# Side-chain replacements in a nanobody against a Thermoprotei MSP domain-containing protein

Target, an MSP domain-containing protein from Thermoprotei (possibly a single domain of it): MGVPEISIERTRSGIRITNRSRDRVRIISVSLSYRYTVASTSSRSDQPYASRIGSEKSSLMRDLDPGSSIDIDFDLPEMLVSAEVVVERGKERHVVSRSFV

Starting nanobody: EVQLVESGGGVVQPGGSLRLSCAASGFTLSRPNMYWYRQAAGIERELIAAILKDGTAKYVDSVKGRFTISRDNSENTMYLQMNSLRAEDTGLYYCARQRLGVPNEWRPDVSSVSWGQGTLVTVSS

Here is the predicted structure of the unmutated complex.
Amino acid sequence: MGVPEISIERTRSGIRITNRSRDRVRIISVSLSYRYTVASTSSRSDQPYASRIGSEKSSLMRDLDPGSSIDIDFDLPEMLVSAEVVVERGKERHVVSRSFV
Amino acid sequence: EVQLVESGGGVVQPGGSLRLSCAASGFTLSRPNMYWYRQAAGIERELIAAILKDGTAKYVDSVKGRFTISRDNSENTMYLQMNSLRAEDTGLYYCARQRLGVPNEWRPDVSSVSWGQGTLVTVSS
């Protein structure tokens, strides 16, 4: 069996994961990458901020029937750059990724 | 910058009351699920109460009827009113917010919550 068809879409509050395969899957974990801003370490006043990429992960361990979706909320939904979802079908694990930029 | 600052802890006699506050900054407090945990010496932090994104309040059995979680969105502050305090309520009390997770979930993945520093509650005669 190949990688199960899983879609990952942005929502206003985070992401929505949909099982578009014919098989029940288990969502093991979600990792989100996001952009954030820190104060610059430069003494120059014209560059007060720098942009960084952070990541956050959550263990879900949630079953998802064919055609079903689960919403995942995140603190900074407007700052998301990508998502990585670990799914399990049978005894095999797969990584499904989506870039939002 | 996201911050959670607990306050209102102290020493109180059994049967007494305390009101804990959790001042939030860097986010809107009503957007995520919010939680109170406590930790007695030598044991893991335990979830005691939640105010969920949809406004629903949930409690563990040991505090039901004695504790009330609430929030004041105009002050971006969550509260825990603790009445009829008992010696077993002694511990360090933390507010927590869900960073990443399923909305309106009563019990979050603790690796995906943010914590305050805690405020100490001591119930002793």
């Amino acid at each position: 069996m190949g990688v199960p068809e899983i879609s990952i879409e942005r929502t206003r509050s985070g992401i929505r994961i949909t099982n578009r395969s014919r098989d029940r899957v288990r969502i093991i974990s979600v990792s989100l990458s996001y952009r954030y801003t820190v104060a610059s370490t430069s003494s120059r006043s014209d560059q007060p901020y720098a942009s960084r990429i952070g990541s956050e992960k959550s263990s879900l361990m949630r079953d998802l029937d064919p055609g079903s979706s689960i919403d995942i909320d995140f603190d900074l939904p407007e700052m998301l750059v990508s998502a990585e979802v670990v799914v399990e079908r049978g005894k095999e694990r797969h990584v499904v990724s989506r870039s939002f930029v | 910058e996201v911050q959670l600052v607990e306050s209102g802890g102290g020493v109180v006699q059994p049967g007494g009351s305390l009101r804990l506050s959790c001042a939030a900054s860097g986010f809107t407090l009503s957007r995520p699920n919010m939680y109170w945990y406590r930790q007695a010496a030598g044991i893991e932090r335990e979830l005691i109460a939640a105010i969920l994104k949809d406004g629903t309040a949930k409690y563990v059995d040991s505090v039901k009827g004695r504790f009330t979680i609430s929030r004041d969105n105009s002050e971006n502050t969550m509260y825990l009113q603790m009445n009829s305090l008992r010696a077993e309520d002694t511990g360090l009390y933390y507010c927590a917010r869900q960073r990443l997770g399923v909305p309106n979930e009563w019990r979050p993945d603790v690796s995906s919550v943010s914590w305050g520093q805690g405020t100490l509650v001591t119930v002793s005669s």

The site comprised target strands carrying Val30, Leu32, Glu56 to Ser59, Arg62 and Ile70 to Phe74, with loop residues Ser13, Leu60, Asp75 and Leu76. It offered hydrophobic side chains, backbone groups and several charges, mostly negative.

The starting binder reached it mainly through CDR3, its third antigen-binding loop. Binder Arg99 and Gly101 paired their backbones with those of target Asp75 and Asp73, and between them binder Leu100 lay against a partly hydrophobic patch. Binder Lys53, Arg97, Arg99 and Glu105 formed salt bridges with target Asp73, Asp75, Glu56 and Arg62, respectively.

Residues are numbered sequentially along each chain, not by an antibody scheme. All structures and changes in binding came from computation, not from experiment.

## p.Leu100Phe

The CDR3 replacement p.Leu100Phe was predicted to be deleterious relative to the starting design, which remained the running best. Leucine had rested against target Leu32, Glu56, Lys57, Ser58, Ile72 and Phe74. The larger ring kept those neighbours and also reached target Val30, so the contacts did not explain the decline.

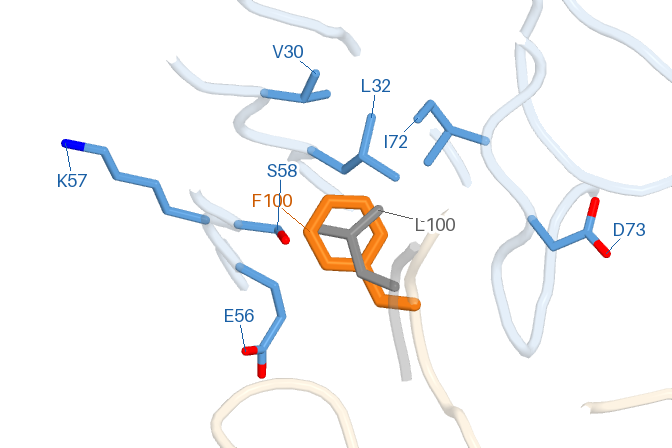
The p.Leu100Phe replacement, with the old side chain gray, the new one orange, and target residues including Val30, Leu32 and Ile72 blue. Each close-up shows one of several predicted models, with close polar atoms joined by dashes; the text counts only contacts that most of the models share.

## p.Arg99Asn, p.Gly101Glu and p.Val102Leu

With p.Arg99Asn, p.Gly101Glu and p.Val102Leu together in CDR3, predicted affinity fell steeply. The mutant could not be placed reliably on the target. Asparagine could not keep arginine's salt bridge to target Glu56, glutamate may have been repelled by target Asp73, and leucine added bulk where valine had met target Arg62 and Ile70. Their separate effects were unknown.

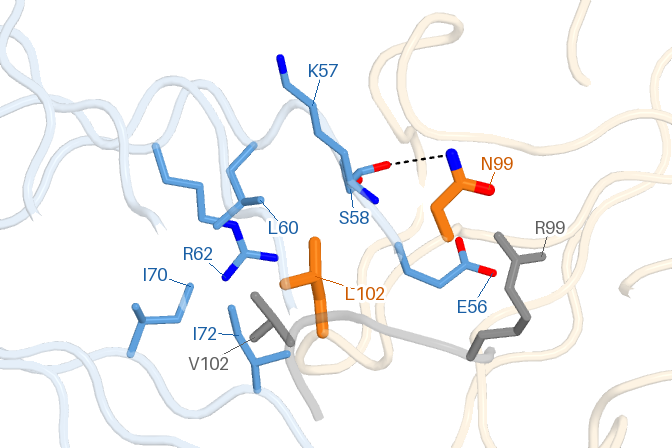
Binder p.Val102Leu and p.Arg99Asn with target Glu56, Arg62 and Ile70.

## p.Leu29Arg, p.Leu100Phe and p.Glu105Asp

The mutant combining p.Leu29Arg, p.Leu100Phe and p.Glu105Asp was superior by the score and became the running best. In CDR1, Leu29 had lacked a stable partner, whereas arginine lay against target Asp73 and Asp75 and formed a salt bridge with the latter. Binder Phe100 again reached target Val30, binder Asp105 kept the bridge to target Arg62, and binder Arg99 lost its packing against target Asp75.

The new charge pair was a plausible source of the gain, since p.Leu100Phe alone had been unfavourable, but no mutant isolated it.

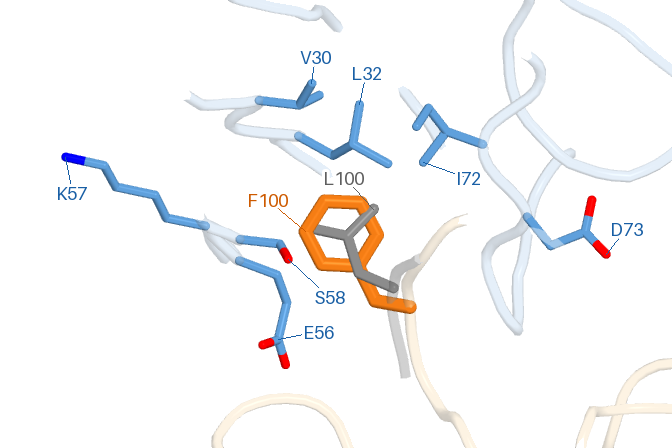
Binder p.Leu100Phe among target Val30, Leu32, Glu56 and Ile72.

## p.Asp105Asn

Predicted affinity fell with p.Asp105Asn in CDR3. Aspartate had formed a salt bridge with target Arg62, which the amide only grazed. The two side chains are nearly the same size, so the loss pointed to charge as the useful property.

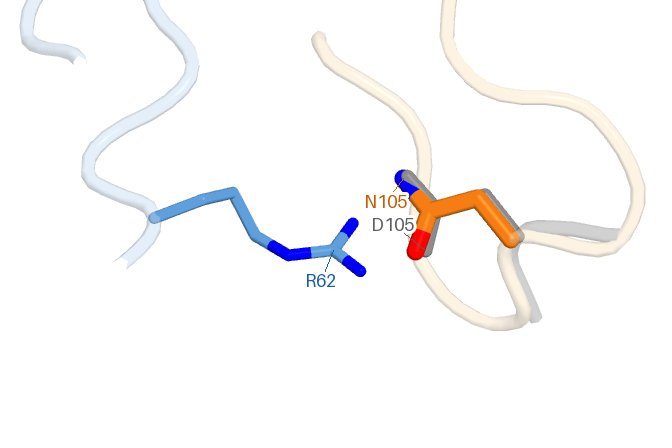
Binder p.Asp105Asn beside target Arg62.

## p.Phe100Tyr

The replacement p.Phe100Tyr was predicted to be strongly deleterious. Phenylalanine had sat among target Val30, Leu32, Ile72 and Phe74, but tyrosine yielded no trustworthy model of the complex. Its extra hydroxyl may have lacked room or a hydrogen-bond partner there.

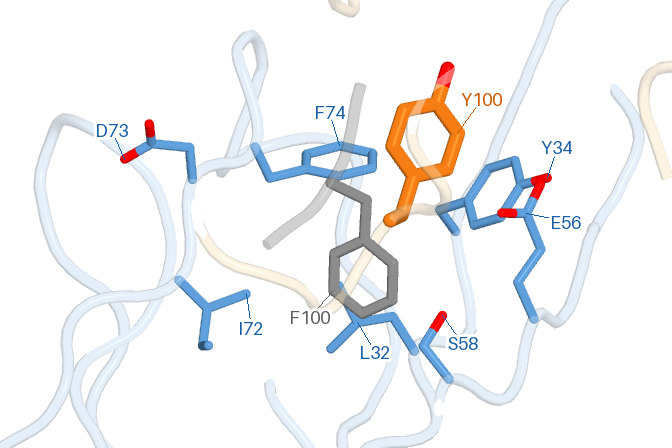
Binder p.Phe100Tyr with target Leu32, Tyr34, Ile72 and Phe74.

## p.Arg29Lys, p.Arg97Gly and p.Phe100Asn

Combining p.Arg29Lys, p.Arg97Gly and p.Phe100Asn gave a mutant far inferior by the score. Lysine formed its salt bridge with target Asp73 instead of Asp75, and glycine removed another bridge to Asp75. Asparagine kept only target Phe74 of the ring's neighbours and hydrogen-bonded to the Asp75 backbone. The binder shifted, and its new hydrogen bonds to target Ser58 and Asp75 apparently did not compensate.

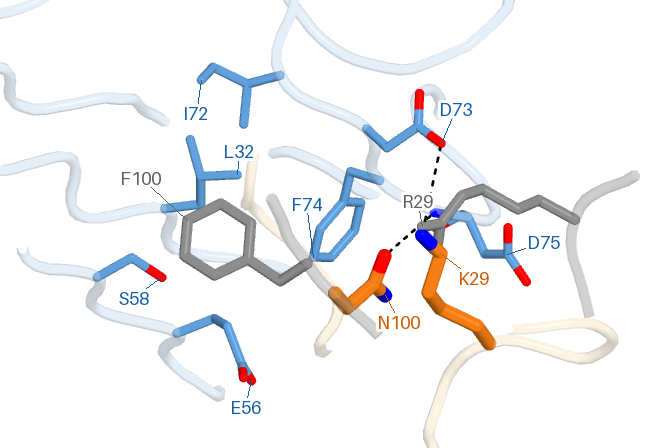
Binder p.Phe100Asn and p.Arg29Lys with target Asp73, Phe74 and Asp75.

## p.Val102Ile

In CDR3, p.Val102Ile was predicted to be neutral, and the running best kept valine. Valine had touched target Ile70, while the longer isoleucine also reached target Leu60 and Arg62. The extra carbon was accommodated, but wider contact brought no evident advantage.

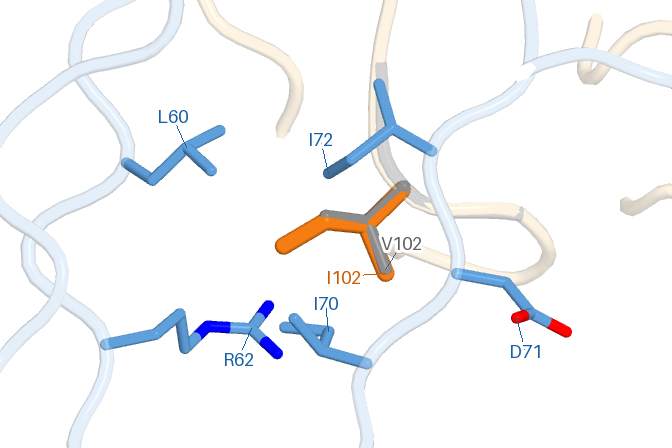
Binder p.Val102Ile near target Leu60, Arg62 and Ile70.

## p.Asp105Tyr

The p.Asp105Tyr mutant was inferior to the running best by the score. The salt bridge to target Arg62 gave way to a glancing contact. Aromatic rings can stack on arginine, but this result, like that for asparagine, suggested a preference for negative charge.

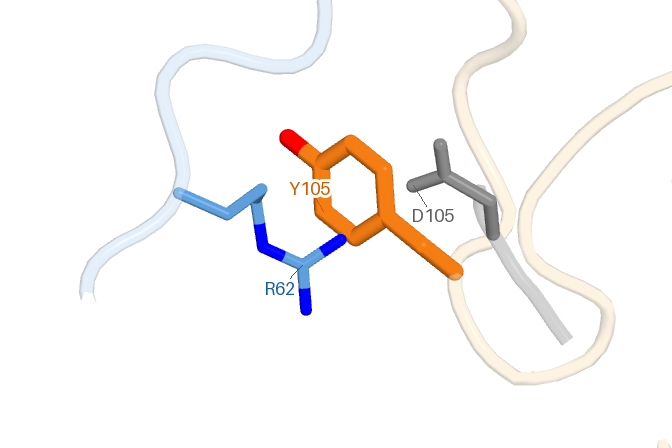
Binder p.Asp105Tyr beside target Arg62.

## p.Lys53Asn, p.Gly101Lys and p.Val102Arg

Together, p.Lys53Asn, p.Gly101Lys and p.Val102Arg lowered predicted affinity sharply. No dependable binding geometry emerged. Possible causes included losing the CDR2 salt bridge to target Asp73, crowding the backbone pairing at binder position 101, and putting a positive charge where valine had met target Ile70, near Arg62.

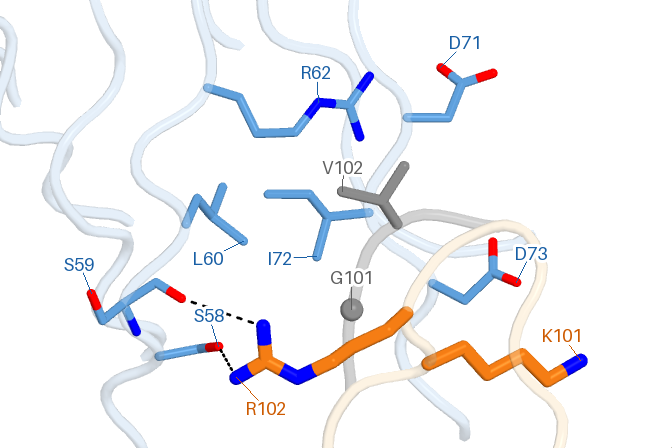
Binder p.Val102Arg and p.Gly101Lys with target Leu60, Arg62 and Asp73.

## p.Phe100Gln

A large fall in predicted affinity followed p.Phe100Gln. Glutamine hydrogen-bonded to target Asp75 and still touched Phe74, but left target Val30, Leu32 and Ile72. The binder moved, and its Arg99 lost backbone pairing with target Asp75. A hydrophobic residue at position 100 therefore seemed to help hold the loop in place.

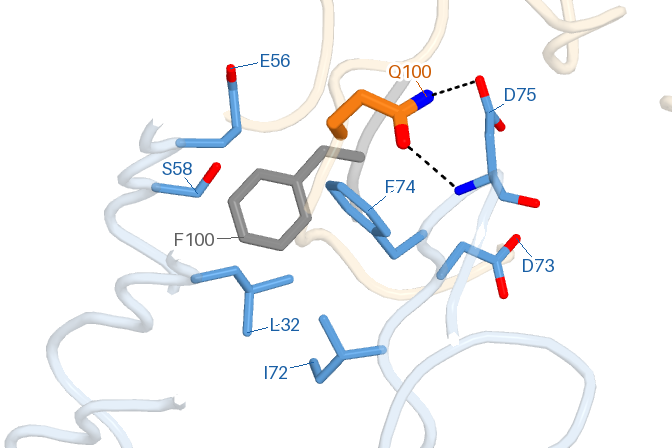
Binder p.Phe100Gln with target Leu32, Phe74 and Asp75.

## p.Asp109His

Further along CDR3, p.Asp109His was predicted to be highly deleterious. Aspartate had hydrogen-bonded to target Ser58 and the backbone of Ser59, whereas histidine merely leaned on Ser59. A compact carboxylate probably accepted those bonds in a geometry the ring could not match.

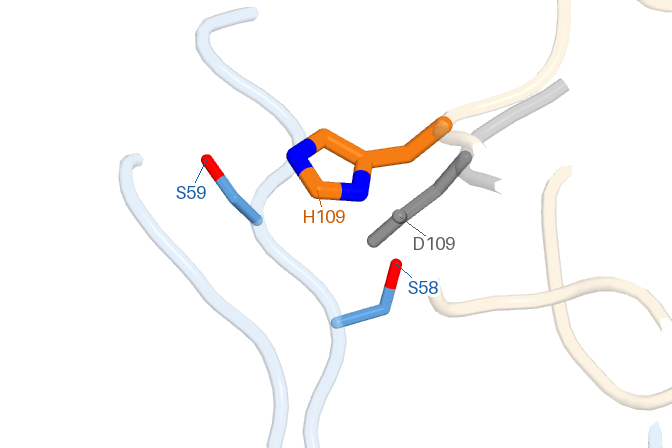
Binder p.Asp109His beside target Ser58 and Ser59.

## p.Pro103Ser

Predicted affinity rose with p.Pro103Ser in CDR3, and the replacement joined the running best. Proline had simply rested on target Asp71 and Asp73. Serine hydrogen-bonded to Asp73 and paired its backbone with that of Asp71, while binder Lys53 regained a hydrogen bond to target Ser13. Proline lacks a backbone NH, so supplying one, along with a hydroxyl, probably extended the pairing along the target strand.

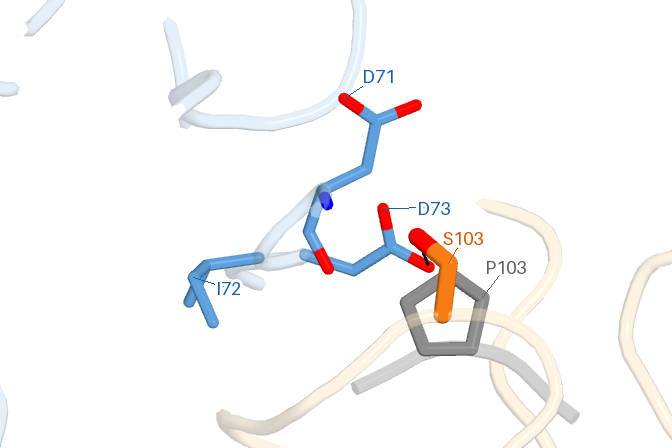
Binder p.Pro103Ser alongside target Asp71, Ile72 and Asp73.

## p.Phe100Lys

By the score, p.Phe100Lys was far inferior to the new running best. Lysine formed a salt bridge with target Glu56 and hydrogen bonds to Ser58 and the Lys57 backbone, but abandoned target Val30, Leu32 and Ile72. Binder Asp109 also lost its hydrogen bonds. Polar contacts appeared to be a poor exchange for hydrophobic burial here.

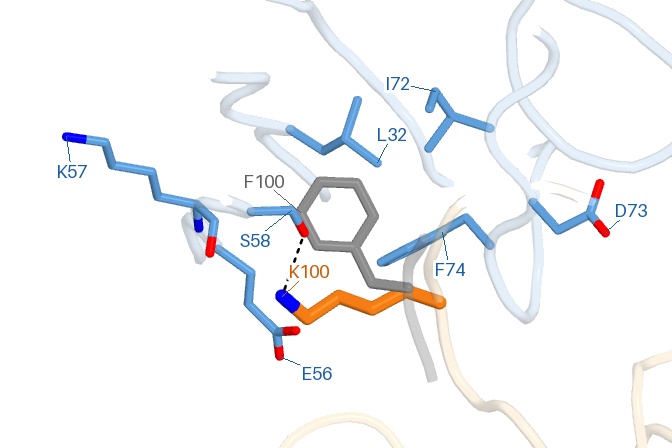
Binder p.Phe100Lys with target Glu56, Lys57, Ser58 and Phe74.

## p.Ser112Thr

The CDR3 replacement p.Ser112Thr was predicted to be beneficial and was carried forward. Serine had only brushed target Lys57 and Ser58, whereas threonine settled against Ser58. Its added methyl group plausibly filled a small gap without sacrificing the hydroxyl.

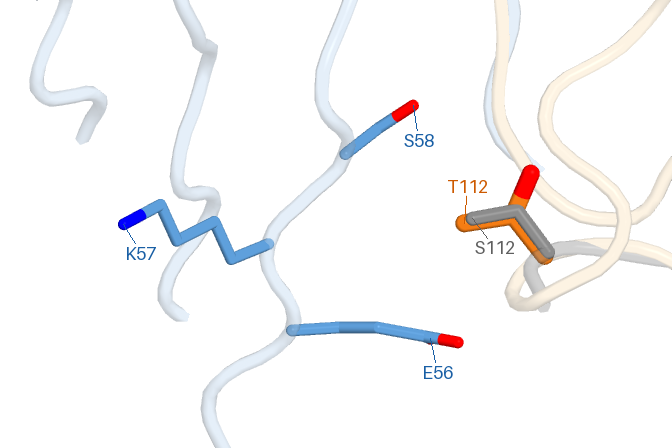
Binder p.Ser112Thr near target Glu56, Lys57 and Ser58.

## p.Thr28Leu, p.Pro108Ala and p.Thr112Asn

The set p.Thr28Leu, p.Pro108Ala and p.Thr112Asn was predicted to be severely deleterious. Binder positions 28 and 108 had no lasting target contact before or after. Asparagine only skimmed target Ser58, where threonine had packed, and binder Asp109 lost its bond to the target Ser59 backbone. Removing proline may also have loosened CDR3, though the contacts could not establish that.

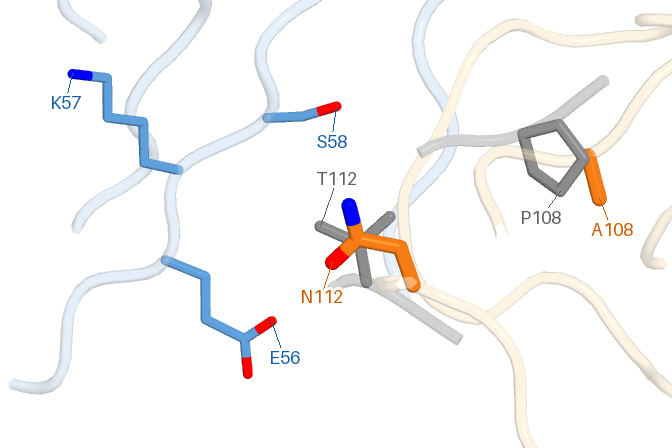
Binder p.Thr112Asn and p.Pro108Ala with target Glu56, Lys57 and Ser58.

## p.Lys53Ser, p.Val102Ile and p.Thr112Asn

When p.Lys53Ser, p.Val102Ile and p.Thr112Asn were combined, predicted affinity fell. Serine lost lysine's links to target Ser13 and Asp73, and isoleucine added contact with target Arg62. Asparagine now hydrogen-bonded to target Ser58 and the Lys57 backbone, while binder Asp109 lost its own bond to Ser58. Since p.Val102Ile had earlier been neutral, the other two replacements were likelier causes.

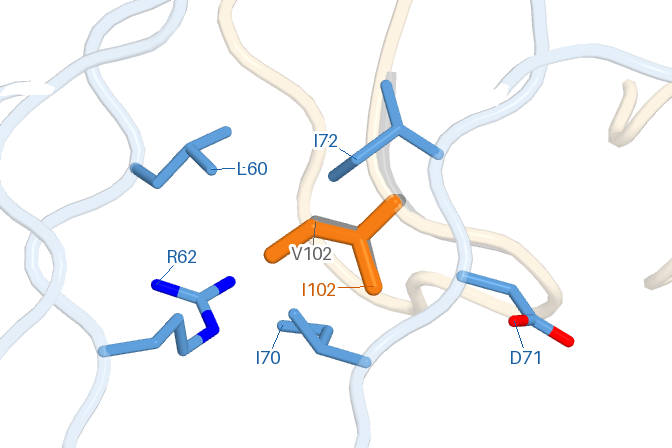
Binder p.Val102Ile with target Leu60, Arg62, Ile70 and Ile72.

## p.Phe100Met, p.Gly101Phe and p.Val102Ile

The mutant carrying p.Phe100Met, p.Gly101Phe and p.Val102Ile was greatly inferior by the score. Methionine kept the former ring's neighbours except target Phe74, and isoleucine again reached target Arg62. Binder Phe101 retained backbone pairing with target Asp73 and lay against it, while binder Lys53 lost both Asp73 and target Ser13. The new ring may have displaced that lysine, but it was not tested alone. Added bonds to target Tyr34 and Asp75 did not rescue the mutant.

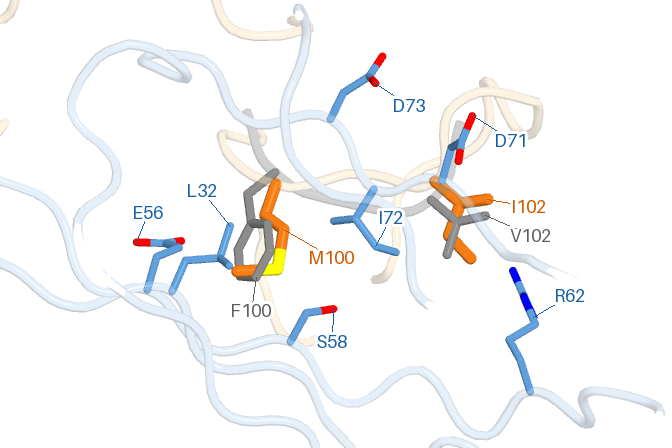
Binder p.Phe100Met and p.Val102Ile with target Leu32, Arg62 and Ile72.

## p.Phe100His

The replacement p.Phe100His was predicted to be deleterious. Histidine hydrogen-bonded to target Glu56 and Ser58 and still touched Phe74, but lost target Val30, Leu32 and Ile72. Binder Arg99 also lost its backbone pairing. The penalty was smaller than for glutamine or lysine, perhaps because a flat ring preserved more of the packing.

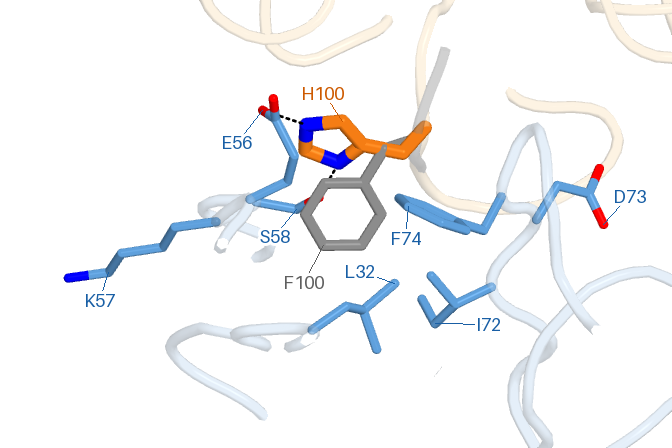
Binder p.Phe100His with target Glu56, Ser58 and Phe74.

## The overall best design

The best design carried p.Leu29Arg, p.Leu100Phe, p.Pro103Ser, p.Glu105Asp and p.Ser112Thr. Its predicted affinity was far above that of the start, and its interface was modelled with confidence.

Final sequence: EVQLVESGGGVVQPGGSLRLSCAASGFTRSRPNMYWYRQAAGIERELIAAILKDGTAKYVDSVKGRFTISRDNSENTMYLQMNSLRAEDTGLYYCARQRFGVSNDWRPDVSTVSWGQGTLVTVSS

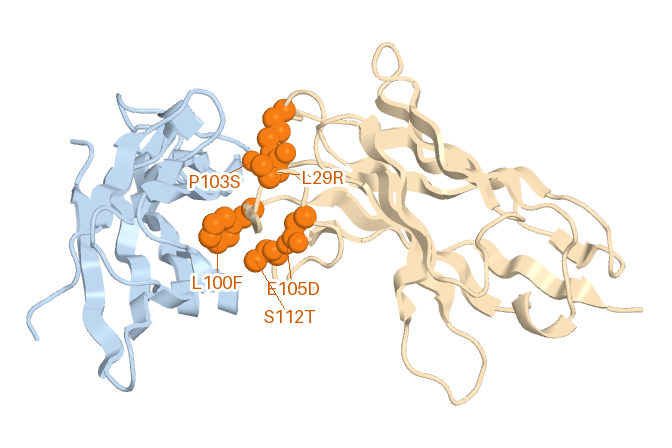
The whole final complex, with the target pale blue, the binder pale orange and side chains that differ from the start as orange spheres.

## What the target wanted from a binder

The predictions favoured a hydrophobic side chain at binder position 100, against target Leu32, Ile72 and Phe74. Phenylalanine was carried forward, although leucine was superior in their only direct comparison. Around it, binder Arg99, Gly101 and Ser103 paired with the target backbone, and either valine or isoleucine suited position 102.

The favoured design also matched the target's charges. Binder Arg29, Lys53, Arg97 and Arg99 faced target Asp73, Asp75 and Glu56, and an acid at binder position 105 met target Arg62. Near target Ser58 and Ser59, the predictions preferred aspartate at binder position 109 and threonine at 112.

They disfavoured tyrosine and polar or charged residues at 100, neutral residues at 105 and histidine at 109. Enlarging binder Gly101 or removing the basic residues also looked risky, though that evidence came only from combined replacements.